# Fitting a minibinder to a Paenibacillus phosphotransferase

The binder covers a mixed surface on a phosphotransferase from Paenibacillus: a helical face rich in aromatic and aliphatic side chains, with a polar loop and several charged residues around it. The structures and effects described here come from a prediction model, and real binding may differ.

Target sequence: MNIQNLPIEIKEHIGKVQKITFPKQGHTSTVAILDTCDQKYIIKKTENDLYNEWLSDEYQVLQYLYHTGLPVPKVYSFHREDTSRWLLMDYIDGISLREFLSKMPDLQSKEKAIFNFR

Starting binder, 92 residues: MSKLLKLFLNSFNQLLDEAEMYEDDPEKFGDDFSSRSILFLALIKSVDPDLYKKIIKDSKDLKSFAKDLKKFRKKYSEEIVKAVEKHEKEQQ

Folding the sequences together gives this model.
Amino acid sequence: MNIQNLPIEIKEHIGKVQKITFPKQGHTSTVAILDTCDQKYIIKKTENDLYNEWLSDEYQVLQYLYHTGLPVPKVYSFHREDTSRWLLMDYIDGISLREFLSKMPDLQSKEKAIFNFR
Amino acid sequence: MSKLLKLFLNSFNQLLDEAEMYEDDPEKFGDDFSSRSILFLALIKSVDPDLYKKIIKDSKDLKSFAKDLKKFRKKYSEEIVKAVEKHEKEQQ
């Protein structure tokens, strides 16, 4: 994944990408942080049938949770290509879930911070 | 099976499958596993905030949660299913 390979639908939504950062990657998807002049985004890409299905399920979970009023990242696009799926959502700056849960702060702080991604 | 219960089941089974890929070693987990874990816990909170608080109190951190997903399933799966079903009944 690089800036030139982003789908045009996504580029039209977010504008010019000034910086791309790759957090610790797993096996199921490529995850990147996209810096634009307006805000940061998270983008996820999957490239096989199984993980394309998993990303579609994640999109459905995010859409459901957003409508419950929980402070989850807003999803802006779920884009399908022949062998790939792309999910574009908010980047929420804050304490990572790993750091938050490792310190076990009070319940209100845990609930507010549970959806902060680095 | 209801649509909401399918979201719970798929979300948890994906965590379980991914944790097995990492040999249950939470130091190997990437950002994609962490985000799925957060979303699964948020699904629980959306239907039963009290059960969510119980689970969070029982789990020391994300590493503890991820390390013992089979133990988590054994301990909480029936309570989670009942919570989802109760929530759906109240929304009708």

The binder's first helix runs along the target's Tyr51, Trp54, Val61 and Tyr64. Its second helix reaches from the target loop at Pro23 to Ser29 across to a hydrophobic patch around Leu65. All mutations are in the binder, and each variant is compared with the reference, the best design so far.

## The second helix and the hydrophobic patch

The first variant changes leucine 41 to phenylalanine, alanine 42 to threonine and leucine 43 to arginine. Leu41 has no stable target contact, Ala42 meets the target's Leu65 and Phe115, and Leu43 lies against its Val61, Tyr64 and Leu65. The result is a much poorer predicted binder, and the model cannot place it reliably. Putting a charge and a hydroxyl onto a greasy patch is a plausible cause.

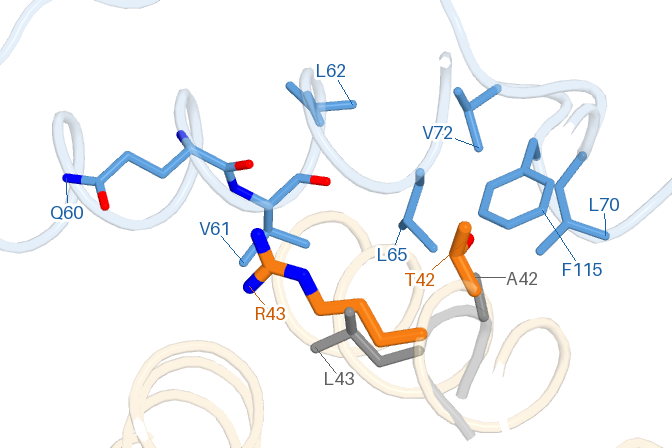
Leucine 43 to arginine and alanine 42 to threonine, overlaid on the earlier pose near target Val61, Leu65 and Phe115, with old side chains gray, new ones orange and target residues blue. Each close-up shows one of several predicted models, with close polar atoms joined by dashes; the discussion ignores those that don't recur across predictions.

Next come glutamate 27 to tryptophan and leucine 39 to phenylalanine. The backbone of Glu27 hydrogen-bonds to the target's Lys24, while Leu39 sits among its Glu58, Val61 and Leu62. The pair is predicted to weaken binding greatly, leaving no dependable pose. A rigid ring may not fit where Leu39 sat.

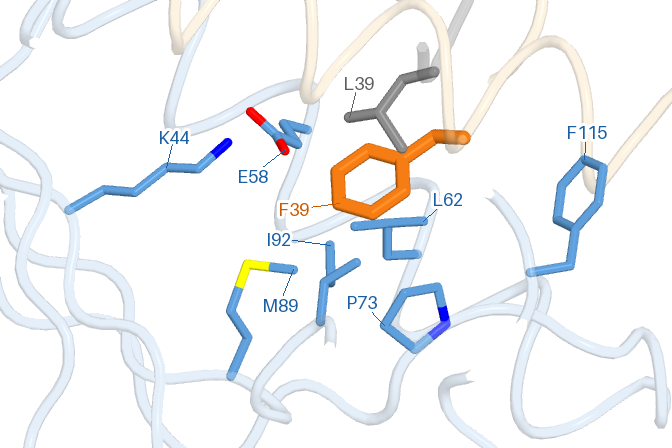
Leucine 39 to phenylalanine, with target Glu58, Leu62 and Ile92.

## Around the target's Trp54 and Glu58

Glutamine 14 to histidine is paired with arginine 36 to lysine. Gln14 touches the target's Trp54 and hydrogen-bonds to its Asp57, and Arg36 hydrogen-bonds to its Thr28. This is a better predicted binder, and it becomes the reference. His14 rests against both Trp54 and Asp57, while Lys36 lies beside the target's Glu58. A polar ring plausibly suits an aromatic neighbor next to an acid, though either mutation could be responsible.

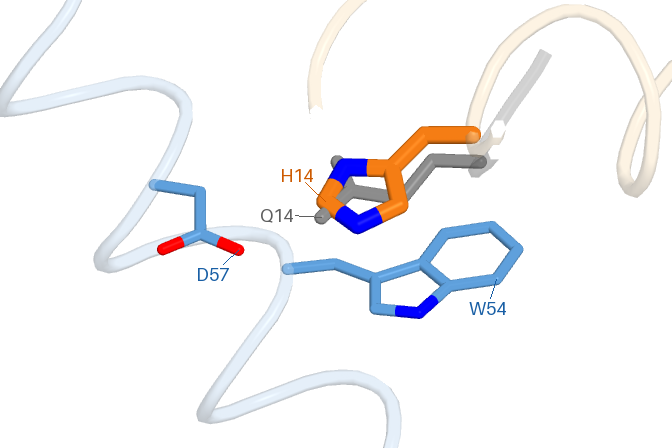
Glutamine 14 to histidine, with target Trp54 and Asp57.

## The target's C-terminal stretch and the patch's edges

Another variant combines leucine 41 to isoleucine, aspartate 58 to asparagine and alanine 66 to isoleucine. Leu41 and Asp58 only graze the target's Ile114 and Lys110, respectively, and Ala66 touches its Phe117. Predicted binding weakens sharply, with no trustworthy placement. The contacts explain little, but two new beta-branched residues could disturb the binder's own helices.

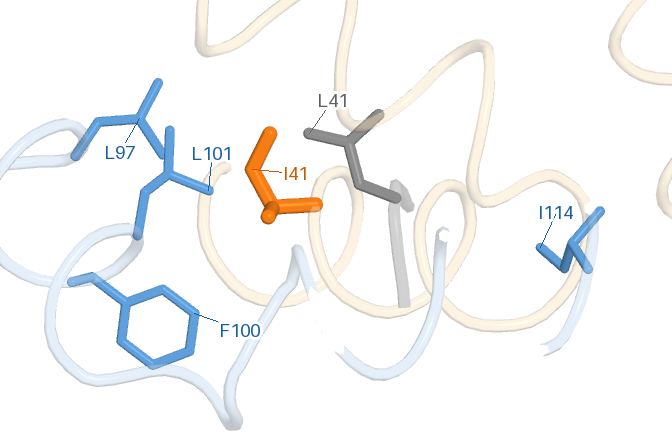
Leucine 41 to isoleucine, with target Leu97, Phe100, Leu101 and Ile114.

Glutamate 27 to alanine comes with leucine 62 to phenylalanine. Glu27 holds the backbone bond to the target's Lys24, and the binder's Leu62 here touches target Lys110 and Ile114. Together they are predicted to weaken binding. Neither replacement keeps a stable contact, the binder shifts, and its Ile38 leaves the target's Leu97, suggesting a looser grip at both edges.

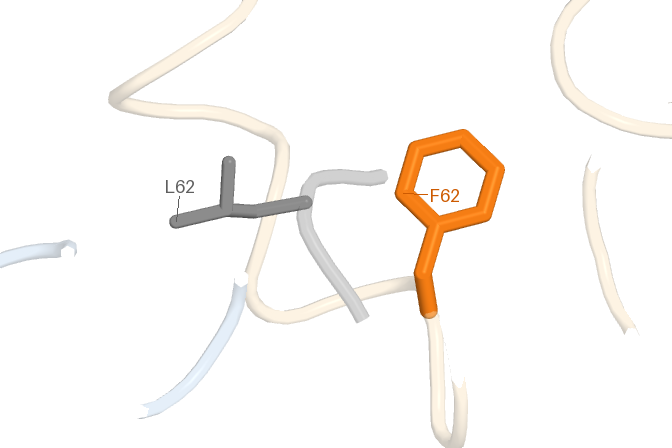
Leucine 62 to phenylalanine, with the old binder overlaid on the new pose and no target residue close enough to draw.

Now phenylalanine 29 goes to tyrosine, leucine 43 to tryptophan and histidine 87 to isoleucine. Phe29 touches the target's Phe117 and Arg118, Leu43 occupies the hydrophobic patch, and His87 brushes target Tyr64. This variant is a far poorer predicted binder. Trp43 keeps the same neighbors, but the pose moves, Tyr29 turns to the target's His27, and binder Leu7 loses Tyr64. The large indole may be levering the helices out of position.

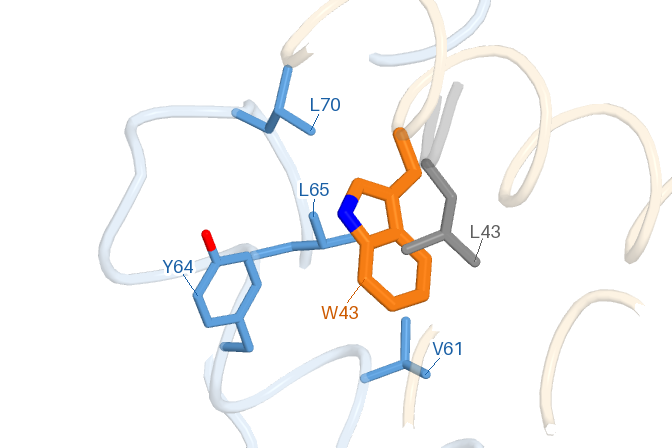
Leucine 43 to tryptophan, with target Val61, Tyr64, Leu65 and Leu70.

The following variant has serine 34 to aspartate, lysine 53 to asparagine and isoleucine 56 to valine. Ser34 touches the target's Phe115, Lys53 has no lasting contact, and Ile56 meets target Leu107 and Lys110. The combination is predicted to strengthen binding, so all three mutations join the reference. Asp34 hydrogen-bonds to the target's Ser96, touches its Leu97 and forms a salt bridge with its Arg98, while Asn53 and Val56 make no stable contact. The charge pairing is the likeliest explanation, although no variant isolates it.

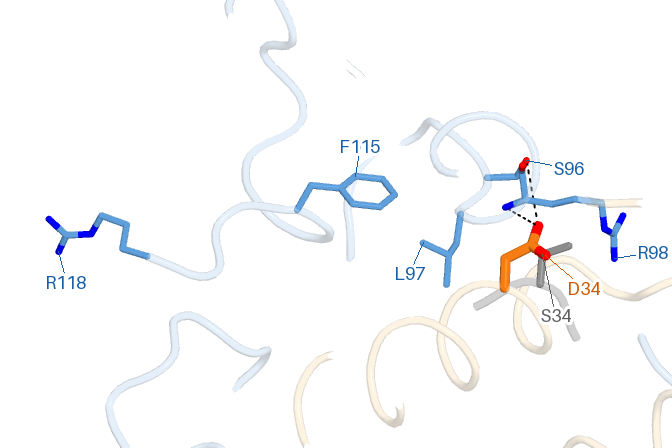
Serine 34 to aspartate, with target Ser96, Leu97 and Arg98.

## The first helix and the target's polar loop

Asparagine 10 to tyrosine, methionine 21 to isoleucine and leucine 41 to proline arrive together. Asn10 touches the target's Asp57, Met21 its Thr28 and Tyr51, and Leu41 nothing consistently. They give a much poorer predicted binder that the model cannot dock with confidence. Proline lacks the backbone NH a helix needs, making it an obvious suspect. Every variant replacing Leu41 loses its pose, hinting at a role in the binder's fold.

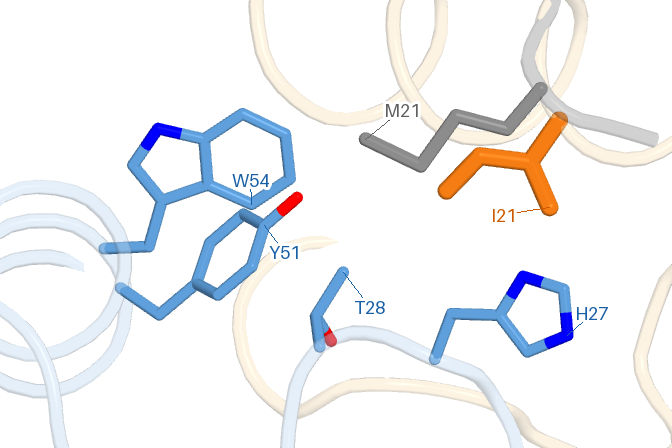
Methionine 21 to isoleucine, overlaid on the earlier pose, with target Thr28, Tyr51 and Trp54.

Next are glutamate 18 to leucine, aspartate 31 to glutamate and serine 59 to alanine. Glu18 touches the target's Thr28, Asp31 lies against its Pro23 and hydrogen-bonds to the Lys24 backbone, and Ser59 has no regular partner. Predicted binding weakens. In a shifted pose, Leu18 meets target Trp54 and Glu31 bonds to target His27, while binder Tyr22 and Glu27 release the loop. Aspartate's shorter reach may fit this loop better.

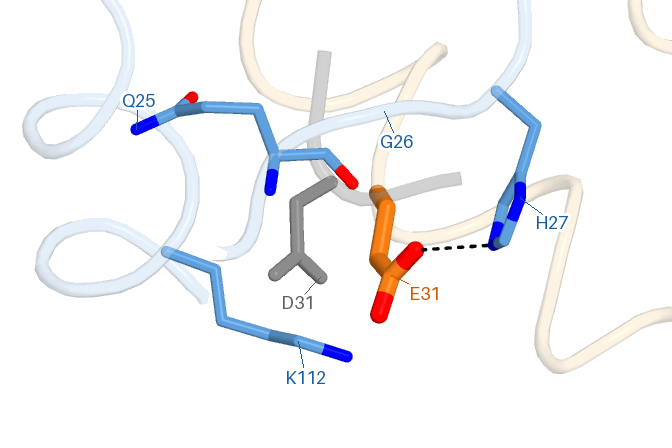
Aspartate 31 to glutamate, with the old binder overlaid on the new pose, near target Gln25, Gly26 and His27.

Then come leucine 7 to arginine, phenylalanine 29 to isoleucine and valine 56 to glutamate. Leu7 covers the target's Gln60, Val61 and Tyr64, Phe29 now touches its Arg98 and bonds through the backbone to its Lys24, and Val56 has no stable contact. The outcome is a poorer predicted binder. Glu56 gains a salt bridge to Arg98, but Ile29 loses that residue and Arg7 loses Gln60. The added bridge may not repay replacing leucine on a largely nonpolar surface.

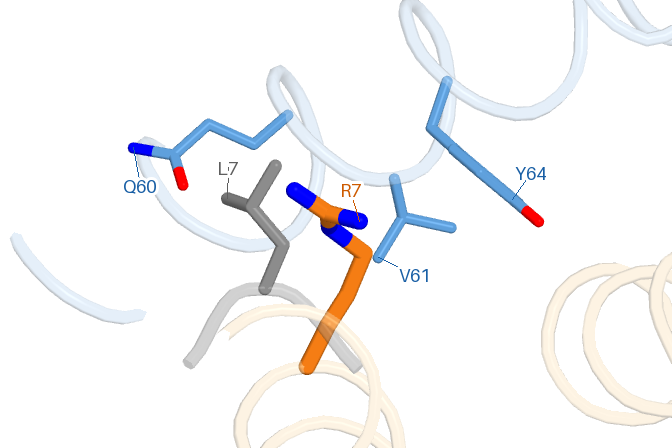
Leucine 7 to arginine, with target Gln60, Val61 and Tyr64.

Phenylalanine 29 to tryptophan is tried with lysine 36 to glutamine and valine 56 to tryptophan. Phe29 starts beside the target's Lys24 and Arg98, Lys36 beside its Glu58, and Val56 without a partner. Predicted binding is about the same, and the reference stays. The pose shifts, Trp29 meets target His27 and Thr28, and neither Gln36 nor Trp56 holds a contact. The lysine seems dispensable, unless new loop contacts offset its loss.

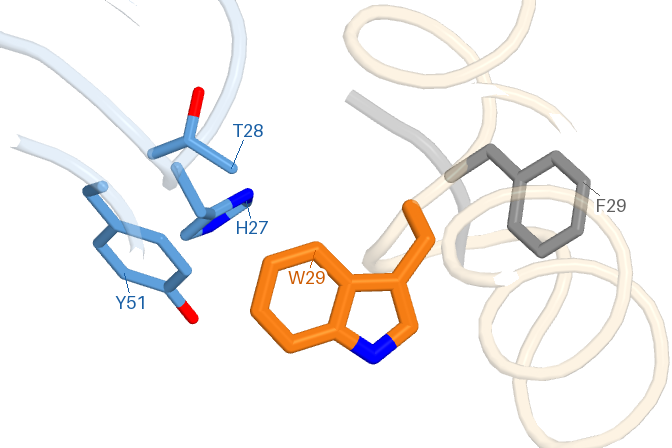
Phenylalanine 29 to tryptophan, with the old binder overlaid on the new pose, near target His27, Thr28 and Tyr51.

Phenylalanine 29 to tyrosine and aspartate 31 to glutamate alter two residues that both bond to the target's Lys24. This pairing is predicted to weaken binding. Tyr29 moves to target His27 and Glu31 makes a salt bridge with Lys24, but the backbone bonds disappear as the binder shifts. A flexible charge pair is probably a poor substitute for them.

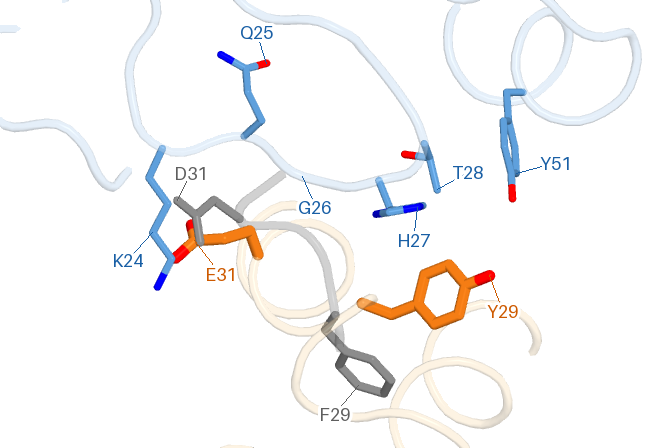
Aspartate 31 to glutamate and phenylalanine 29 to tyrosine, with the old binder overlaid on the new pose, near target Lys24, Gln25 and His27.

Three binder loop residues change next: lysine 28 to glutamine, phenylalanine 29 to methionine and lysine 60 to arginine. Lys28 skims the target's Lys24 and Gln25, Phe29 contacts its Lys24 and Arg98, and Lys60 holds nothing steadily. The variant is neither a better nor a poorer predicted binder, and is not kept. Gln28 hydrogen-bonds to target His27, while Met29 only brushes Lys24. Position 29 apparently does not require a ring.

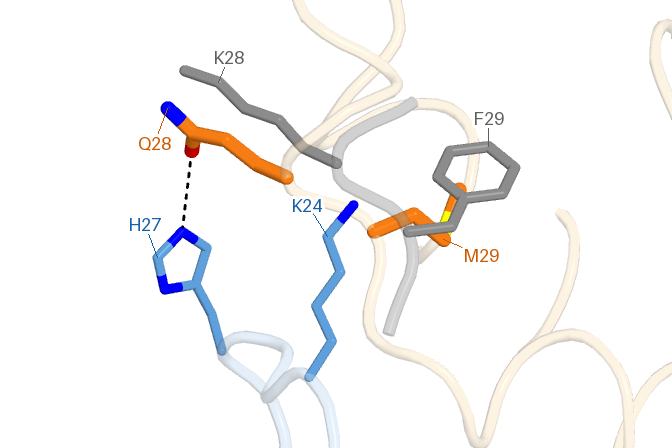
Lysine 28 to glutamine and phenylalanine 29 to methionine, with the old binder overlaid on the new pose, near target Lys24 and His27.

## Along the target's Val61, Tyr64 and Leu65

Leucine 4 to phenylalanine accompanies glutamate 18 to aspartate and serine 46 to alanine. Leu4 touches the target's Tyr64, Glu18 its Thr28, and Ser46 hydrogen-bonds to Tyr64 beside target Thr68. A large weakening of binding is predicted. Phe4 still reaches Tyr64, but Ala46 cannot make the hydrogen bond, and Asp18 moves to target Trp54 as the pose shifts. Losing the hydroxyl may matter, along with several lost contacts on the first helix.

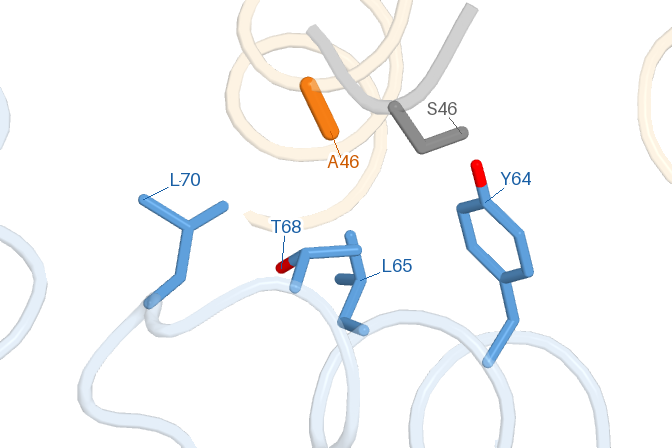
Serine 46 to alanine, with target Tyr64, Leu65 and Thr68.

Another set is glutamate 27 to proline, isoleucine 38 to leucine and leucine 43 to methionine. Glu27 bonds to the target's Lys24, Ile38 touches its Leu97 and Phe117, and Leu43 spans its Val61, Tyr64 and Leu65. The predicted binder is far poorer and adopts a different pose. Pro27 has no stable contact, Leu38 meets target Val72, and Met43 meets target Phe115. Hydrophobicity alone seems insufficient here, though the proline may also reshape the binder's loop.

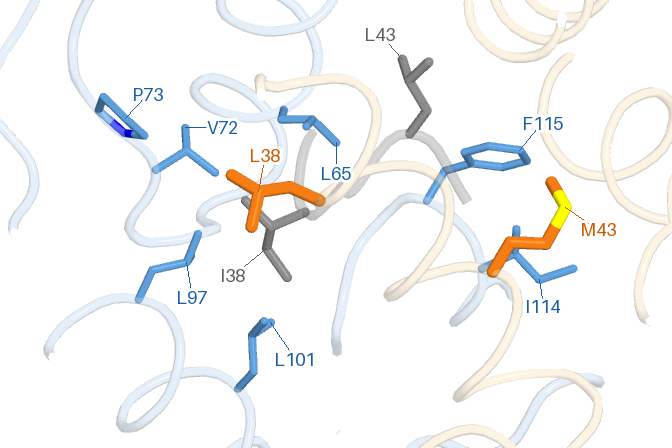
Isoleucine 38 to leucine and leucine 43 to methionine, with target Leu65, Val72, Leu97 and Phe115.

Aspartate 31 to glutamate returns, now with leucine 43 to phenylalanine, altering contacts with the target's Pro23 and Lys24 and with the hydrophobic patch. These mutations are predicted to weaken binding severely. Glu31 keeps the backbone-to-backbone bond but loses the other bond to Lys24. Phe43 retains only target Leu65, and binder Leu7 and Ala42 lose Tyr64 and Leu65, respectively. The ring may disrupt a close fit shared by both helices.

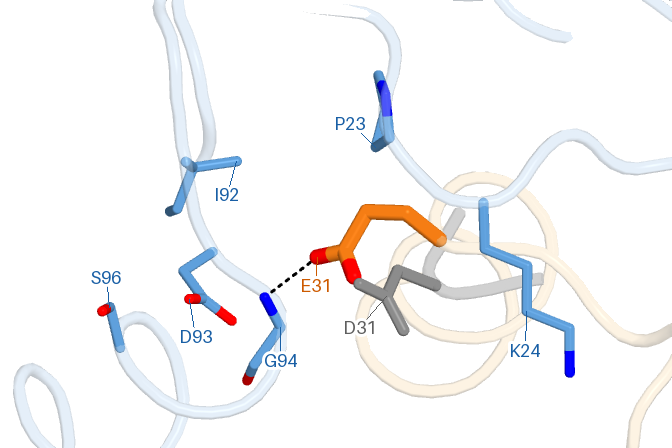
Aspartate 31 to glutamate, with target Pro23, Lys24 and Ile92.

Leucine 7 to threonine, histidine 14 to lysine and aspartate 32 to glutamate follow. Leu7 contacts the target's Gln60, Val61 and Tyr64, His14 its Trp54 and Asp57, and Asp32 touches its Val31 and forms a salt bridge with its Lys44. This is a much poorer predicted binder, with no reliable pose. Threonine offers less nonpolar surface and lysine no ring, but the cause cannot be singled out.

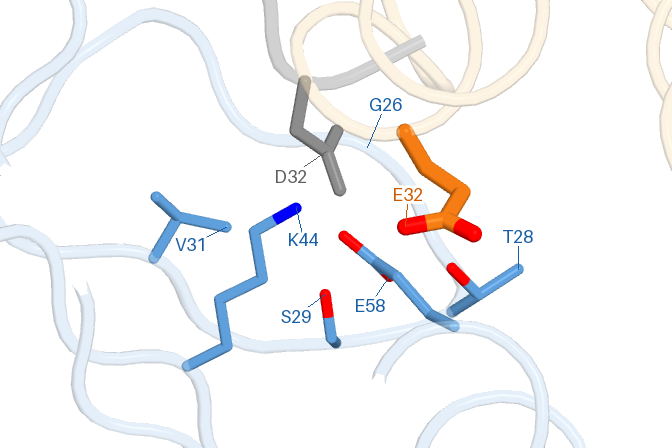
Aspartate 32 to glutamate, overlaid on the earlier pose, with target Val31, Lys44 and Glu58.

## The fourth helix and the target's Leu97

Tyrosine 22 to phenylalanine is combined with phenylalanine 29 to tyrosine and leucine 62 to alanine. Tyr22 touches the target's His27 and hydrogen-bonds to its backbone, Phe29 contacts target Lys24 and Arg98, and binder Leu62 now rests on target Leu97 and Arg98. Binding is predicted to weaken. Phe22 and Ala62 lose their contacts, and Tyr29 moves to His27 in a shifted pose. The missing hydroxyl at 22 and the shortened side chain at 62 could both contribute.

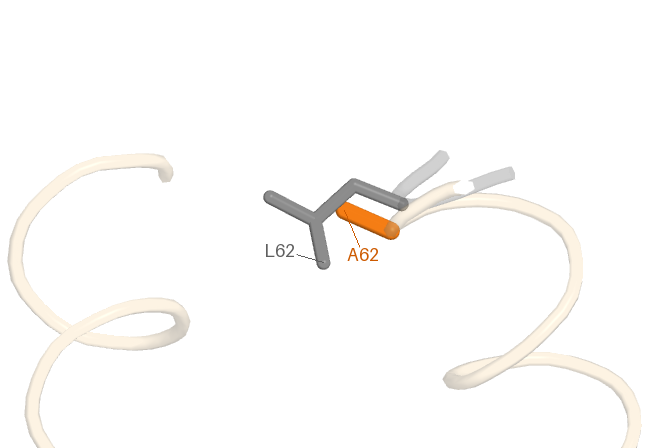
Leucine 62 to alanine, with the old binder overlaid on the new pose and no target residue near enough to show.

Alanine 42 to valine and leucine 62 to asparagine change residues that touch, respectively, the target's Leu65 and its Leu97 and Arg98. They make a poorer predicted binder. Val42 adds target Phe100, but the pose shifts, binder Leu39 loses Leu65, and Asn62 only grazes target Phe117. Valine may crowd the patch, while asparagine is a poor match for Leu97.

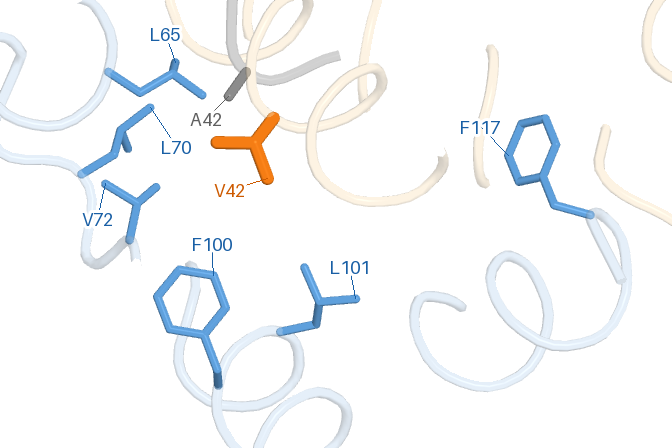
Alanine 42 to valine, with target Leu65, Leu70 and Phe100.

## What this surface asks of a binder

The best design carries glutamine 14 to histidine, serine 34 to aspartate, arginine 36 to lysine, lysine 53 to asparagine and isoleucine 56 to valine. It is a far better predicted binder than the start, with a confidently modelled interface.

Final sequence: MSKLLKLFLNSFNHLLDEAEMYEDDPEKFGDDFDSKSILFLALIKSVDPDLYNKIVKDSKDLKSFAKDLKKFRKKYSEEIVKAVEKHEKEQQ

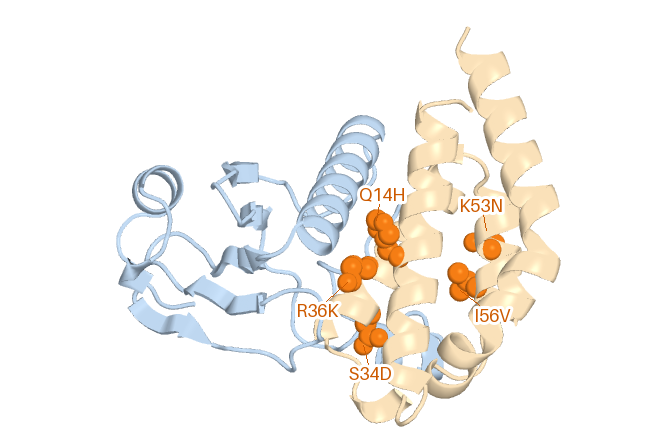
The final complex, with the target pale blue, the binder pale orange and side chains that differ from the start as orange spheres.

Because mutations always come in groups, individual preferences are inferences. The predictions favor binder leucines at 7, 39 and 43 against the target's Val61, Tyr64 and Leu65, with small Ala42 and the Ser46 hydroxyl alongside. Binder Ile38 and Leu62 cover the target's Leu97, and Leu41 is worth keeping despite its sparse contacts.

Around that center, the predictions favor binder His14 beside the target's Trp54 and Asp57, and short acids at 31, 32 and 34 facing the target's Lys24 backbone, Lys44 and Arg98. Binder Tyr22 and the backbone of Glu27 help hold the polar loop, while positions 28, 29, 36, 56 and 60 tolerate some substitutions. The predictions argue against added bulk or charge in the hydrophobic patch, lengthening Asp31, and placing proline in the second helix.